The binder covers a mostly helical surface of V-type ATP synthase subunit F from an Actinomycetes bacterium: two helical stretches and the loop after the second, where leucines lie among charged and polar side chains. The binder is an antibody Fv. All structures and outcomes here are computed, and none of these molecules has been made or measured.

Target sequence: MSDIYAIGDKNSILPFEAIGAKTIEATNDAEALNALKQVQDNKNVLLFITENLKAGIQDLLDNNPELIYLYIPPIRGATGDGAKQMNEIIQKAMGVKVV

Starting Fv: VH: QVQLKESGPGLVAPSQSLSITCTVSGFSLSAALVHWVRQPPGKGLEWLGMMDPLDITSYNSALKSRLSISKDNSKSQVFLKMNSLQTDDTAMYYCASRNIFYPGRMDYWGQGTSVTVSS VL: DIVMTQSPSSLAMSVGQKVTMNCKSSQSLLRSSSGNKLLAWYQQKPGQSPKLLIYFASNRASGVPDRFIGSGSGTDFTLTISSVEAEDLADYFCQQQYNKRYTFGGGTKVEIK

Computed backbone of the complex, before any changes:
Amino acid sequence: MSDIYAIGDKNSILPFEAIGAKTIEATNDAEALNALKQVQDNKNVLLFITENLKAGIQDLLDNNPELIYLYIPPIRGATGDGAKQMNEIIQKAMGVKVV
Amino acid sequence: QVQLKESGPGLVAPSQSLSITCTVSGFSLSAALVHWVRQPPGKGLEWLGMMDPLDITSYNSALKSRLSISKDNSKSQVFLKMNSLQTDDTAMYYCASRNIFYPGRMDYWGQGTSVTVSS
Amino acid sequence: DIVMTQSPSSLAMSVGQKVTMNCKSSQSLLRSSSGNKLLAWYQQKPGQSPKLLIYFASNRASGVPDRFIGSGSGTDFTLTISSVEAEDLADYFCQQQYNKRYTFGGGTKVEIK
């Protein structure tokens, strides 16, 4: 079973705790890099990363194919409906591995 | 302001090992992608290897068995070691870096250190 | 490994002339996830360290004069100096940044008559 991490703003990543994911808050490029440093030593890691962080870390991810990841949209403003929709996306992703 | 400075032995005997230190200032090594590049006299640039902020290394495939790169973040230093030197390893050795968040740009180069392999 | 081939190996031009040099890669340098063409150009003047001129095939680095023009896509790339100046006497190198092996081309020496 892969370890699951969610990296992004607090509102977007918090729902992932319901599926047993570890959450790492990151809202800028430096924090995103630090989050990747925290998880890189773990075996069989699946990362959910909020897509606003893509610009800062995409080249690093492209050059490190052992890091398995999926970009997720951040939840804007409201946490109720967005969190529920994100949970549904998580359930679908857990059944199908996406590269 | 960013500076990189290579420090090496100058002259090395054949079959010995080379150790070069790149000291980085004005730039956080923890977010740096650091490359080693050499240039034999009168010849072009040859990429040797790199270390990224995740401490992942990559090496020139023809030289891989003889190279290692390591770093010490607390001293802002990156190290190149090359084993089994021969006379055709005589070159100017450079370190170069970029900030991971500014992709495509290997912006900062040291002035280089000359290494001569001779008996 | 990605092989980088530069041409010509050398050329000599008078001040004010257009200089064109080519760089060919053994595979595409287009990063589909970003749309970026992962090719850089460097200038190395005699006795100096290399200096970045162009990144992502066509973007000038800070402080690089407008006369330096990078172009191309896929596997075929060109550096053009629209009107060469005496200070442009240098070796010019392309570099692929597509994989973790960052290989350089063989270089083009530009001499000013």

Numbering is sequential along each chain. Binder residues are marked HC (heavy chain) or LC (light chain), and unmarked residues belong to the target. Each candidate is built on and compared with the parent sequence, the best design up to that point.

## Candidate 1: HC S30D

HC S30D, in CDR-H1, is predicted to stabilize the complex. Serine and aspartate make the same backbone hydrogen bond to K37, so the contacts do not explain the gain, though a negative charge near that lysine may help. The substitution enters the parent sequence.

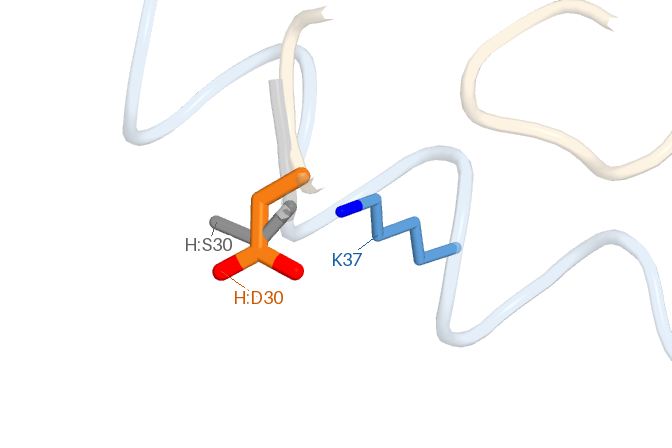
HC S30D beside target K37, with the old side chain in gray, the new one in orange and the target in blue. Throughout, dashed lines are the polar contacts of just the one model drawn; a bond that most other predictions lack is treated as absent in the text.

## Candidate 2: HC F101I

With HC F101I in CDR-H3, the prediction is a strongly destabilized complex. The phenylalanine lies against D29, A30 and L33, whereas the isoleucine variant cannot be placed reliably on the target. Hydrophobicity alone seems insufficient: a short, branched side chain probably cannot cover what the flat ring covers. The phenylalanine stays.

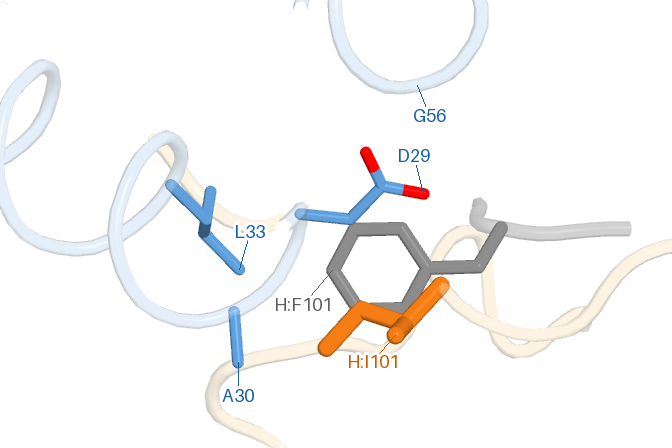
HC F101I with target D29, A30, L33 and G56.

## Candidate 3: HC M50H and HC F101S

Together, HC M50H and HC F101S are predicted to destabilize the complex. HC position 50, in CDR-H2, makes no consistent contact with either side chain. The serine trades the ring's packing for a hydrogen bond to D29, plausibly a poor exchange, although the histidine may share the blame. Neither is kept.

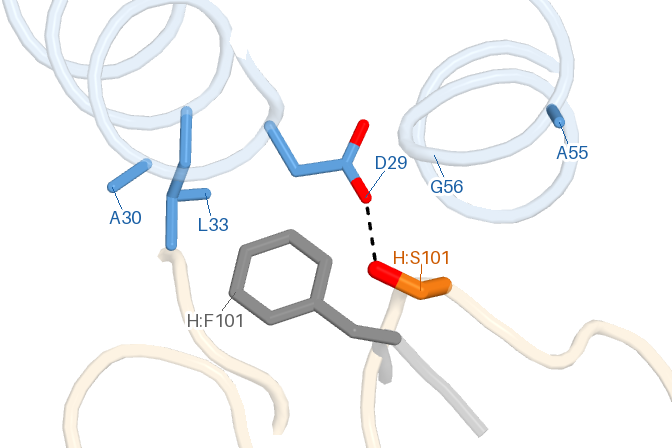
HC F101S with target D29, A30, L33, A55 and G56.

## Candidate 4: LC K37D

LC K37D is predicted to leave the complex about as stable as before. Neither lysine nor aspartate engages the target steadily from this CDR-L1 position, which probably explains why a charge reversal matters so little. The parent sequence keeps its lysine.

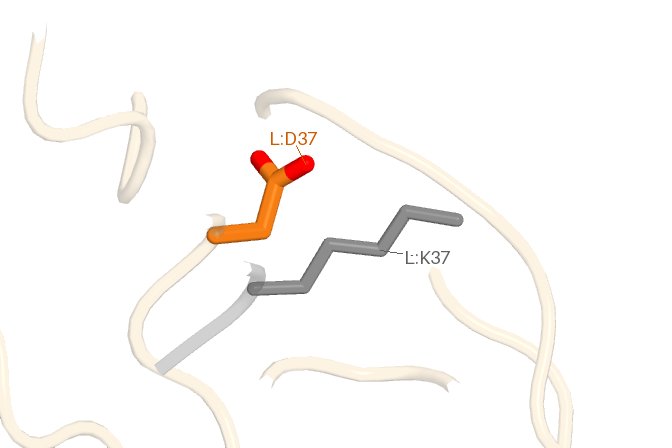
LC K37D, with no target residue near enough to be drawn.

## Candidate 5: HC I100L

The CDR-H3 substitution HC I100L is predicted to stabilize the complex. Both isomers rest on L33 and L60, a natural setting for an aliphatic side chain. With the partners unchanged, the cause is uncertain, but branching farther from the backbone may give a closer fit. The leucine is carried forward.

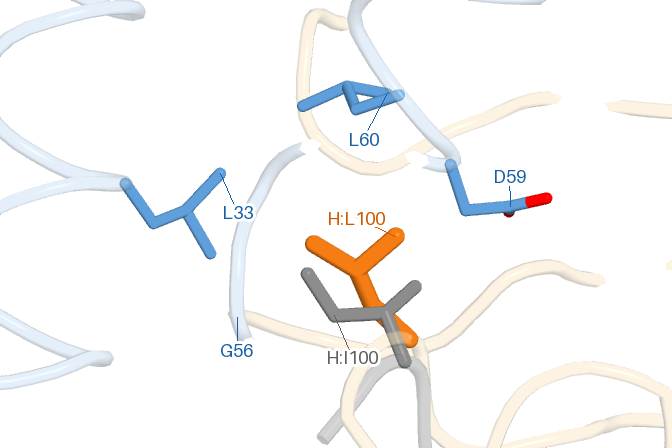
HC I100L with target L33, G56, D59 and L60.

## Candidate 6: HC L54R

HC L54R is predicted to destabilize the complex severely. This CDR-H2 leucine nestles among L36, K37, Q40 and L60, with a backbone hydrogen bond to Q40. Arginine yields no dependable binding mode, perhaps because a long, charged side chain fits badly between leucines and beside a lysine. It is discarded.

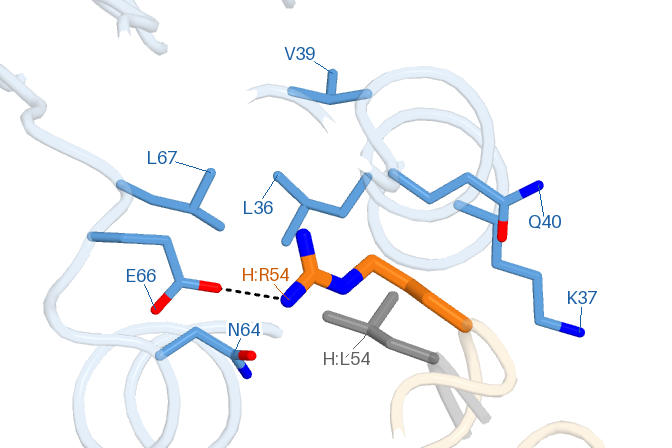
HC L54R with target L36, K37, V39, Q40, N64, E66 and L67.

## Candidate 7: HC A31Y and LC Y98Q

Pairing HC A31Y with LC Y98Q is predicted to destabilize the complex greatly. In CDR-H1, the alanine only grazes L33, while tyrosine packs against A30 and L33. In CDR-L3, glutamine gives up the old tyrosine's light touch on N63. Hydrogen bonds from the HC D30 backbone to K37 and from LC K100 to N64 also disappear. Those losses may outweigh the added packing, but neither substitution can be singled out, and both are dropped.

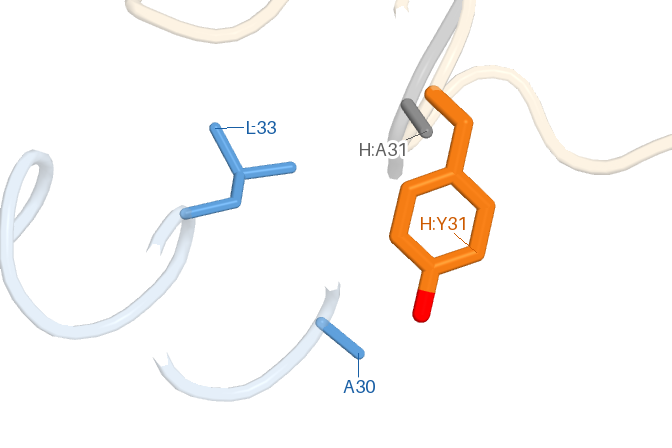
HC A31Y with target A30 and L33.

## Candidate 8: HC L54F and LC N99F

A large destabilization is predicted for HC L54F combined with LC N99F. HC F54 keeps the leucine's packing partners and reaches N64 and L67, but loses the backbone hydrogen bond to Q40. LC F99, in CDR-L3, presses on N63, which the asparagine only brushed. Meanwhile HC D52 leaves L60, and LC K100 loses its hydrogen bond to N64. Either ring could be crowding its neighbours out of place, and the parent sequence takes neither.

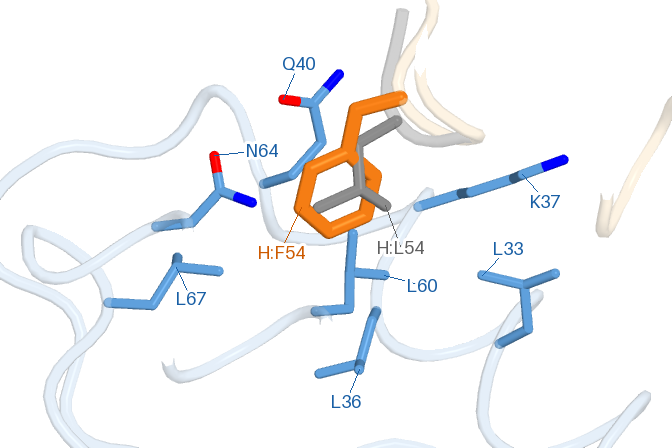
HC L54F with target L33, L36, K37, Q40, L60, N64 and L67.

## Candidate 9: HC L100Y

HC L100Y is predicted to destabilize the complex sharply. Leucine spans L33 and L60; tyrosine instead lies on D59 and L60 and hydrogen-bonds to the L60 backbone. HC L54 picks up L33, but D62 loses its packing and salt bridge with LC R31 and its hydrogen bond with LC S33. The larger side chain appears to shift the Fv at the light chain's expense, so leucine remains.

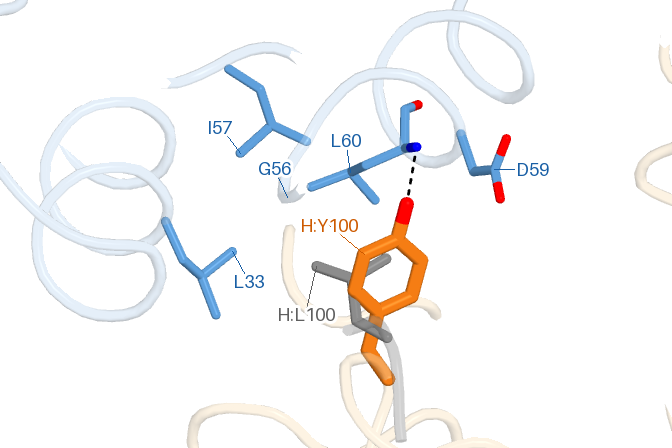
HC L100Y with target L33, G56, I57, D59 and L60.

## Candidate 10: LC R31K and LC N99L

LC R31K and LC N99L are jointly predicted to destabilize the complex. In CDR-L1, lysine preserves the salt bridge to D62 but not the arginine's packing, and LC L99 loses the faint contact with N63. HC P53 gains L60, yet hydrogen bonds vanish from LC S33 to D62 and from HC D52 and LC K100 to N64. The thinner polar network is the likely cost, whichever substitution causes it. Both are left behind.

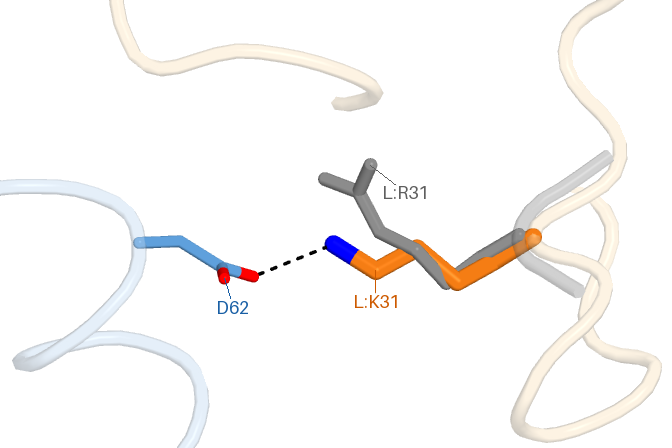
LC R31K with target D62, the old binder laid onto the new pose.

## Candidate 11: HC D52H and HC L100N

The combination of HC D52H and HC L100N is predicted to destabilize the complex heavily. In the parent sequence, the CDR-H2 aspartate touches L60 and hydrogen-bonds to N64, while the leucine covers L33 and L60. The variant finds no convincing pose. Altering that hydrogen-bond partner or setting an amide against leucines could each be responsible, and neither is retained.

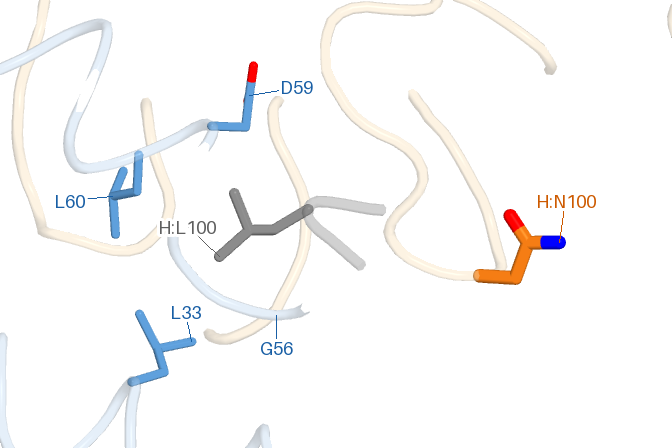
HC L100N with target L33, G56, D59 and L60, the variant laid onto the earlier design's pose.

## Candidate 12: HC F101D

For HC F101D, the prediction is a major destabilization. The ring's packing on D29, L33 and G56 gives way to a model with no trustworthy placement. Aspartate would face the like charge of D29, and, as with isoleucine and serine, the missing aromatic surface probably matters. The parent sequence is unchanged.

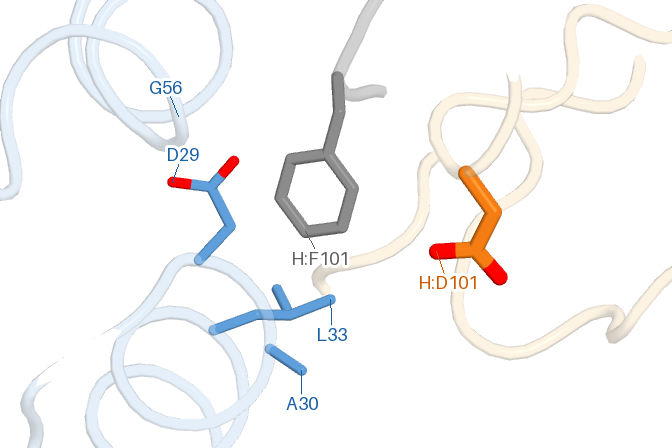
HC F101D with target D29, A30, L33 and G56, the variant laid onto the earlier design's pose.

## Candidate 13: HC P53G

HC P53G is predicted to destabilize the complex profoundly. Proline sits against L33, and with glycine the Fv has no well-defined position on the target. Besides removing a nonpolar contact, glycine may loosen the CDR-H2 turn that presents HC D52 and HC L54. Proline is kept.

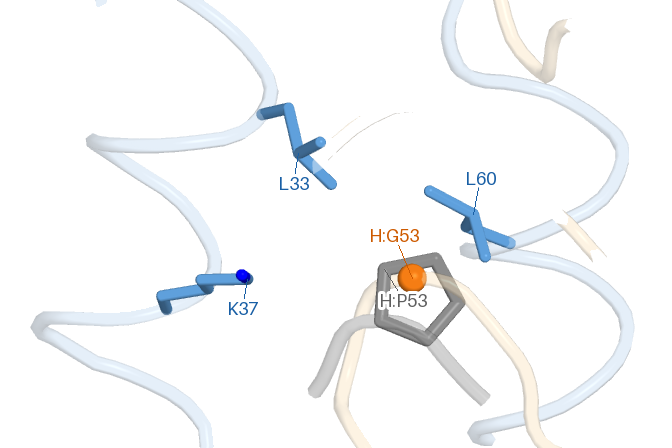
HC P53G with target L33, K37 and L60.

## Candidate 14: HC P103L

Making HC P103L in CDR-H3 is predicted to destabilize the complex by a wide margin. Proline packs against D59, while the leucine variant gives no reliable pose. Leucine may sit awkwardly by the carboxylate or alter the loop, but the contacts cannot settle this. It is not adopted.

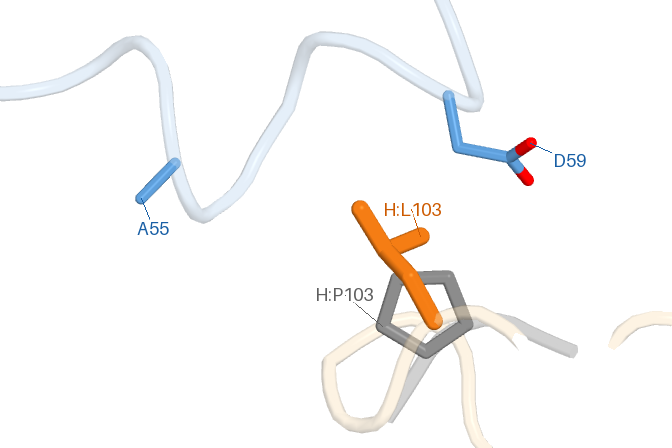
HC P103L with target A55 and D59.

## Candidate 15: HC L33F and HC P103K

HC L33F together with HC P103K is predicted to stabilize the complex. In CDR-H1, where leucine had no steady partner, phenylalanine reaches D59, L60 and N63. The lysine gives up proline's contact with D59 and makes no lasting one itself. Around them, HC R105 forms a salt bridge with D59, HC D52 hydrogen-bonds to N63 and HC P53 meets L60. Lost are the HC D30 backbone bond to K37 and the packing of HC L100 on L33 and LC R31 on D62.

The ring may fill an empty space while CDR-H3 rearranges near D59, but the credit cannot be divided. Proline is evidently dispensable at HC position 103 in this setting. Both substitutions join the parent sequence.

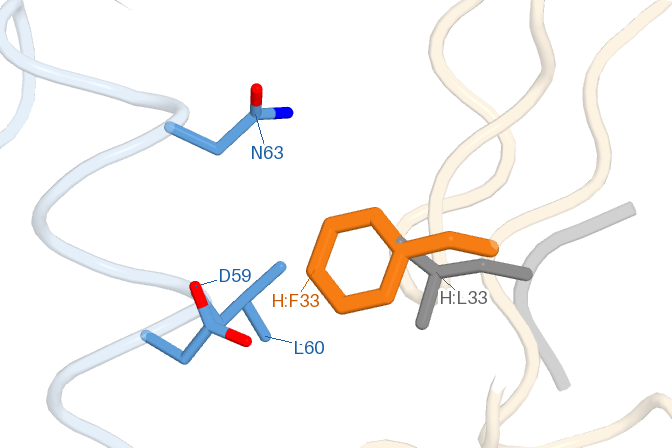
HC L33F with target D59, L60 and N63.

## Candidate 16: HC I56T and HC G104N

HC I56T with HC G104N is predicted neither to stabilize nor to destabilize the complex appreciably. The CDR-H2 isoleucine skims Q40, N64 and E66, and threonine skims only Q40. HC position 104, in CDR-H3, has no steady contact either way, though HC L100 gains G56. Both positions seem peripheral, and the parent sequence stands.

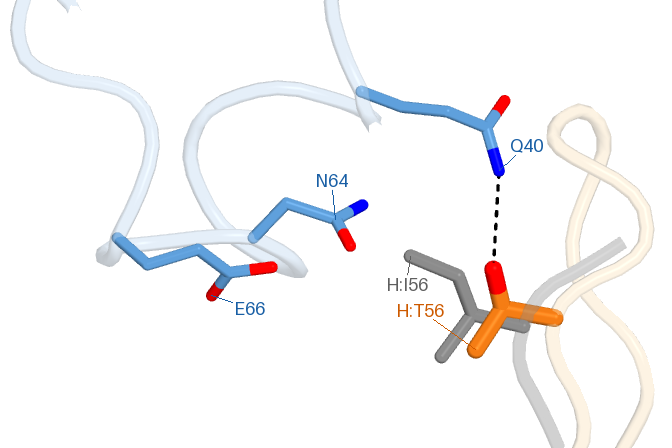
HC I56T with target Q40, N64 and E66.

## What the target wants

The best design is candidate 15, carrying HC S30D, L33F, I100L and P103K. It is predicted to form a far more stable complex than the starting Fv, with moderate confidence in the modelled interface.

Final Fv: VH: QVQLKESGPGLVAPSQSLSITCTVSGFSLDAAFVHWVRQPPGKGLEWLGMMDPLDITSYNSALKSRLSISKDNSKSQVFLKMNSLQTDDTAMYYCASRNLFYKGRMDYWGQGTSVTVSS VL: DIVMTQSPSSLAMSVGQKVTMNCKSSQSLLRSSSGNKLLAWYQQKPGQSPKLLIYFASNRASGVPDRFIGSGSGTDFTLTISSVEAEDLADYFCQQQYNKRYTFGGGTKVEIK

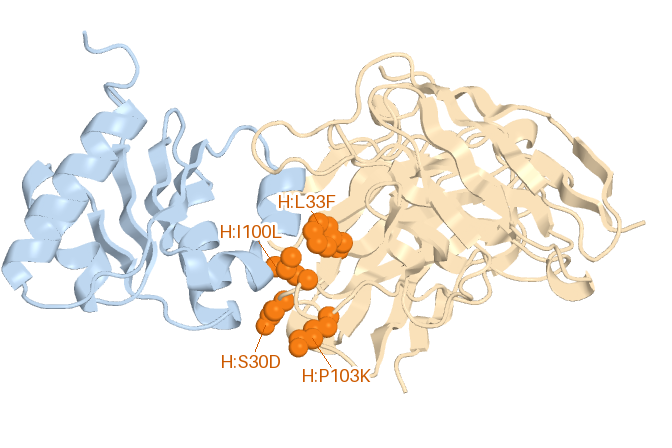
The final complex, with the target in pale blue, the binder in pale orange and side chains that differ from the start as orange spheres.

The predictions favor close-fitting nonpolar cover for target L33, L36 and L60. That means an aromatic ring at HC 101, proline at HC 53, and leucines at HC 54 and HC 100. Phenylalanine at HC 33, favored in combination with lysine at HC 103, extends this cover over D59, L60 and N63. Aspartate is preferred to serine at HC 30.

Around that core, the modelled interface pairs charges and hydrogen bonds. HC R98 and HC R105 meet D59, HC D52 bonds to N63 and N64, and LC K100 engages N64 and E66. LC R31, LC S34 and LC N36 surround D62.

The predictions argue against putting charge into the nonpolar core, shrinking HC F101, replacing HC P53 with glycine or placing leucine at HC 103. They also disfavor added bulk, such as tyrosine at HC 100, when it costs the polar contacts to D62 or N64.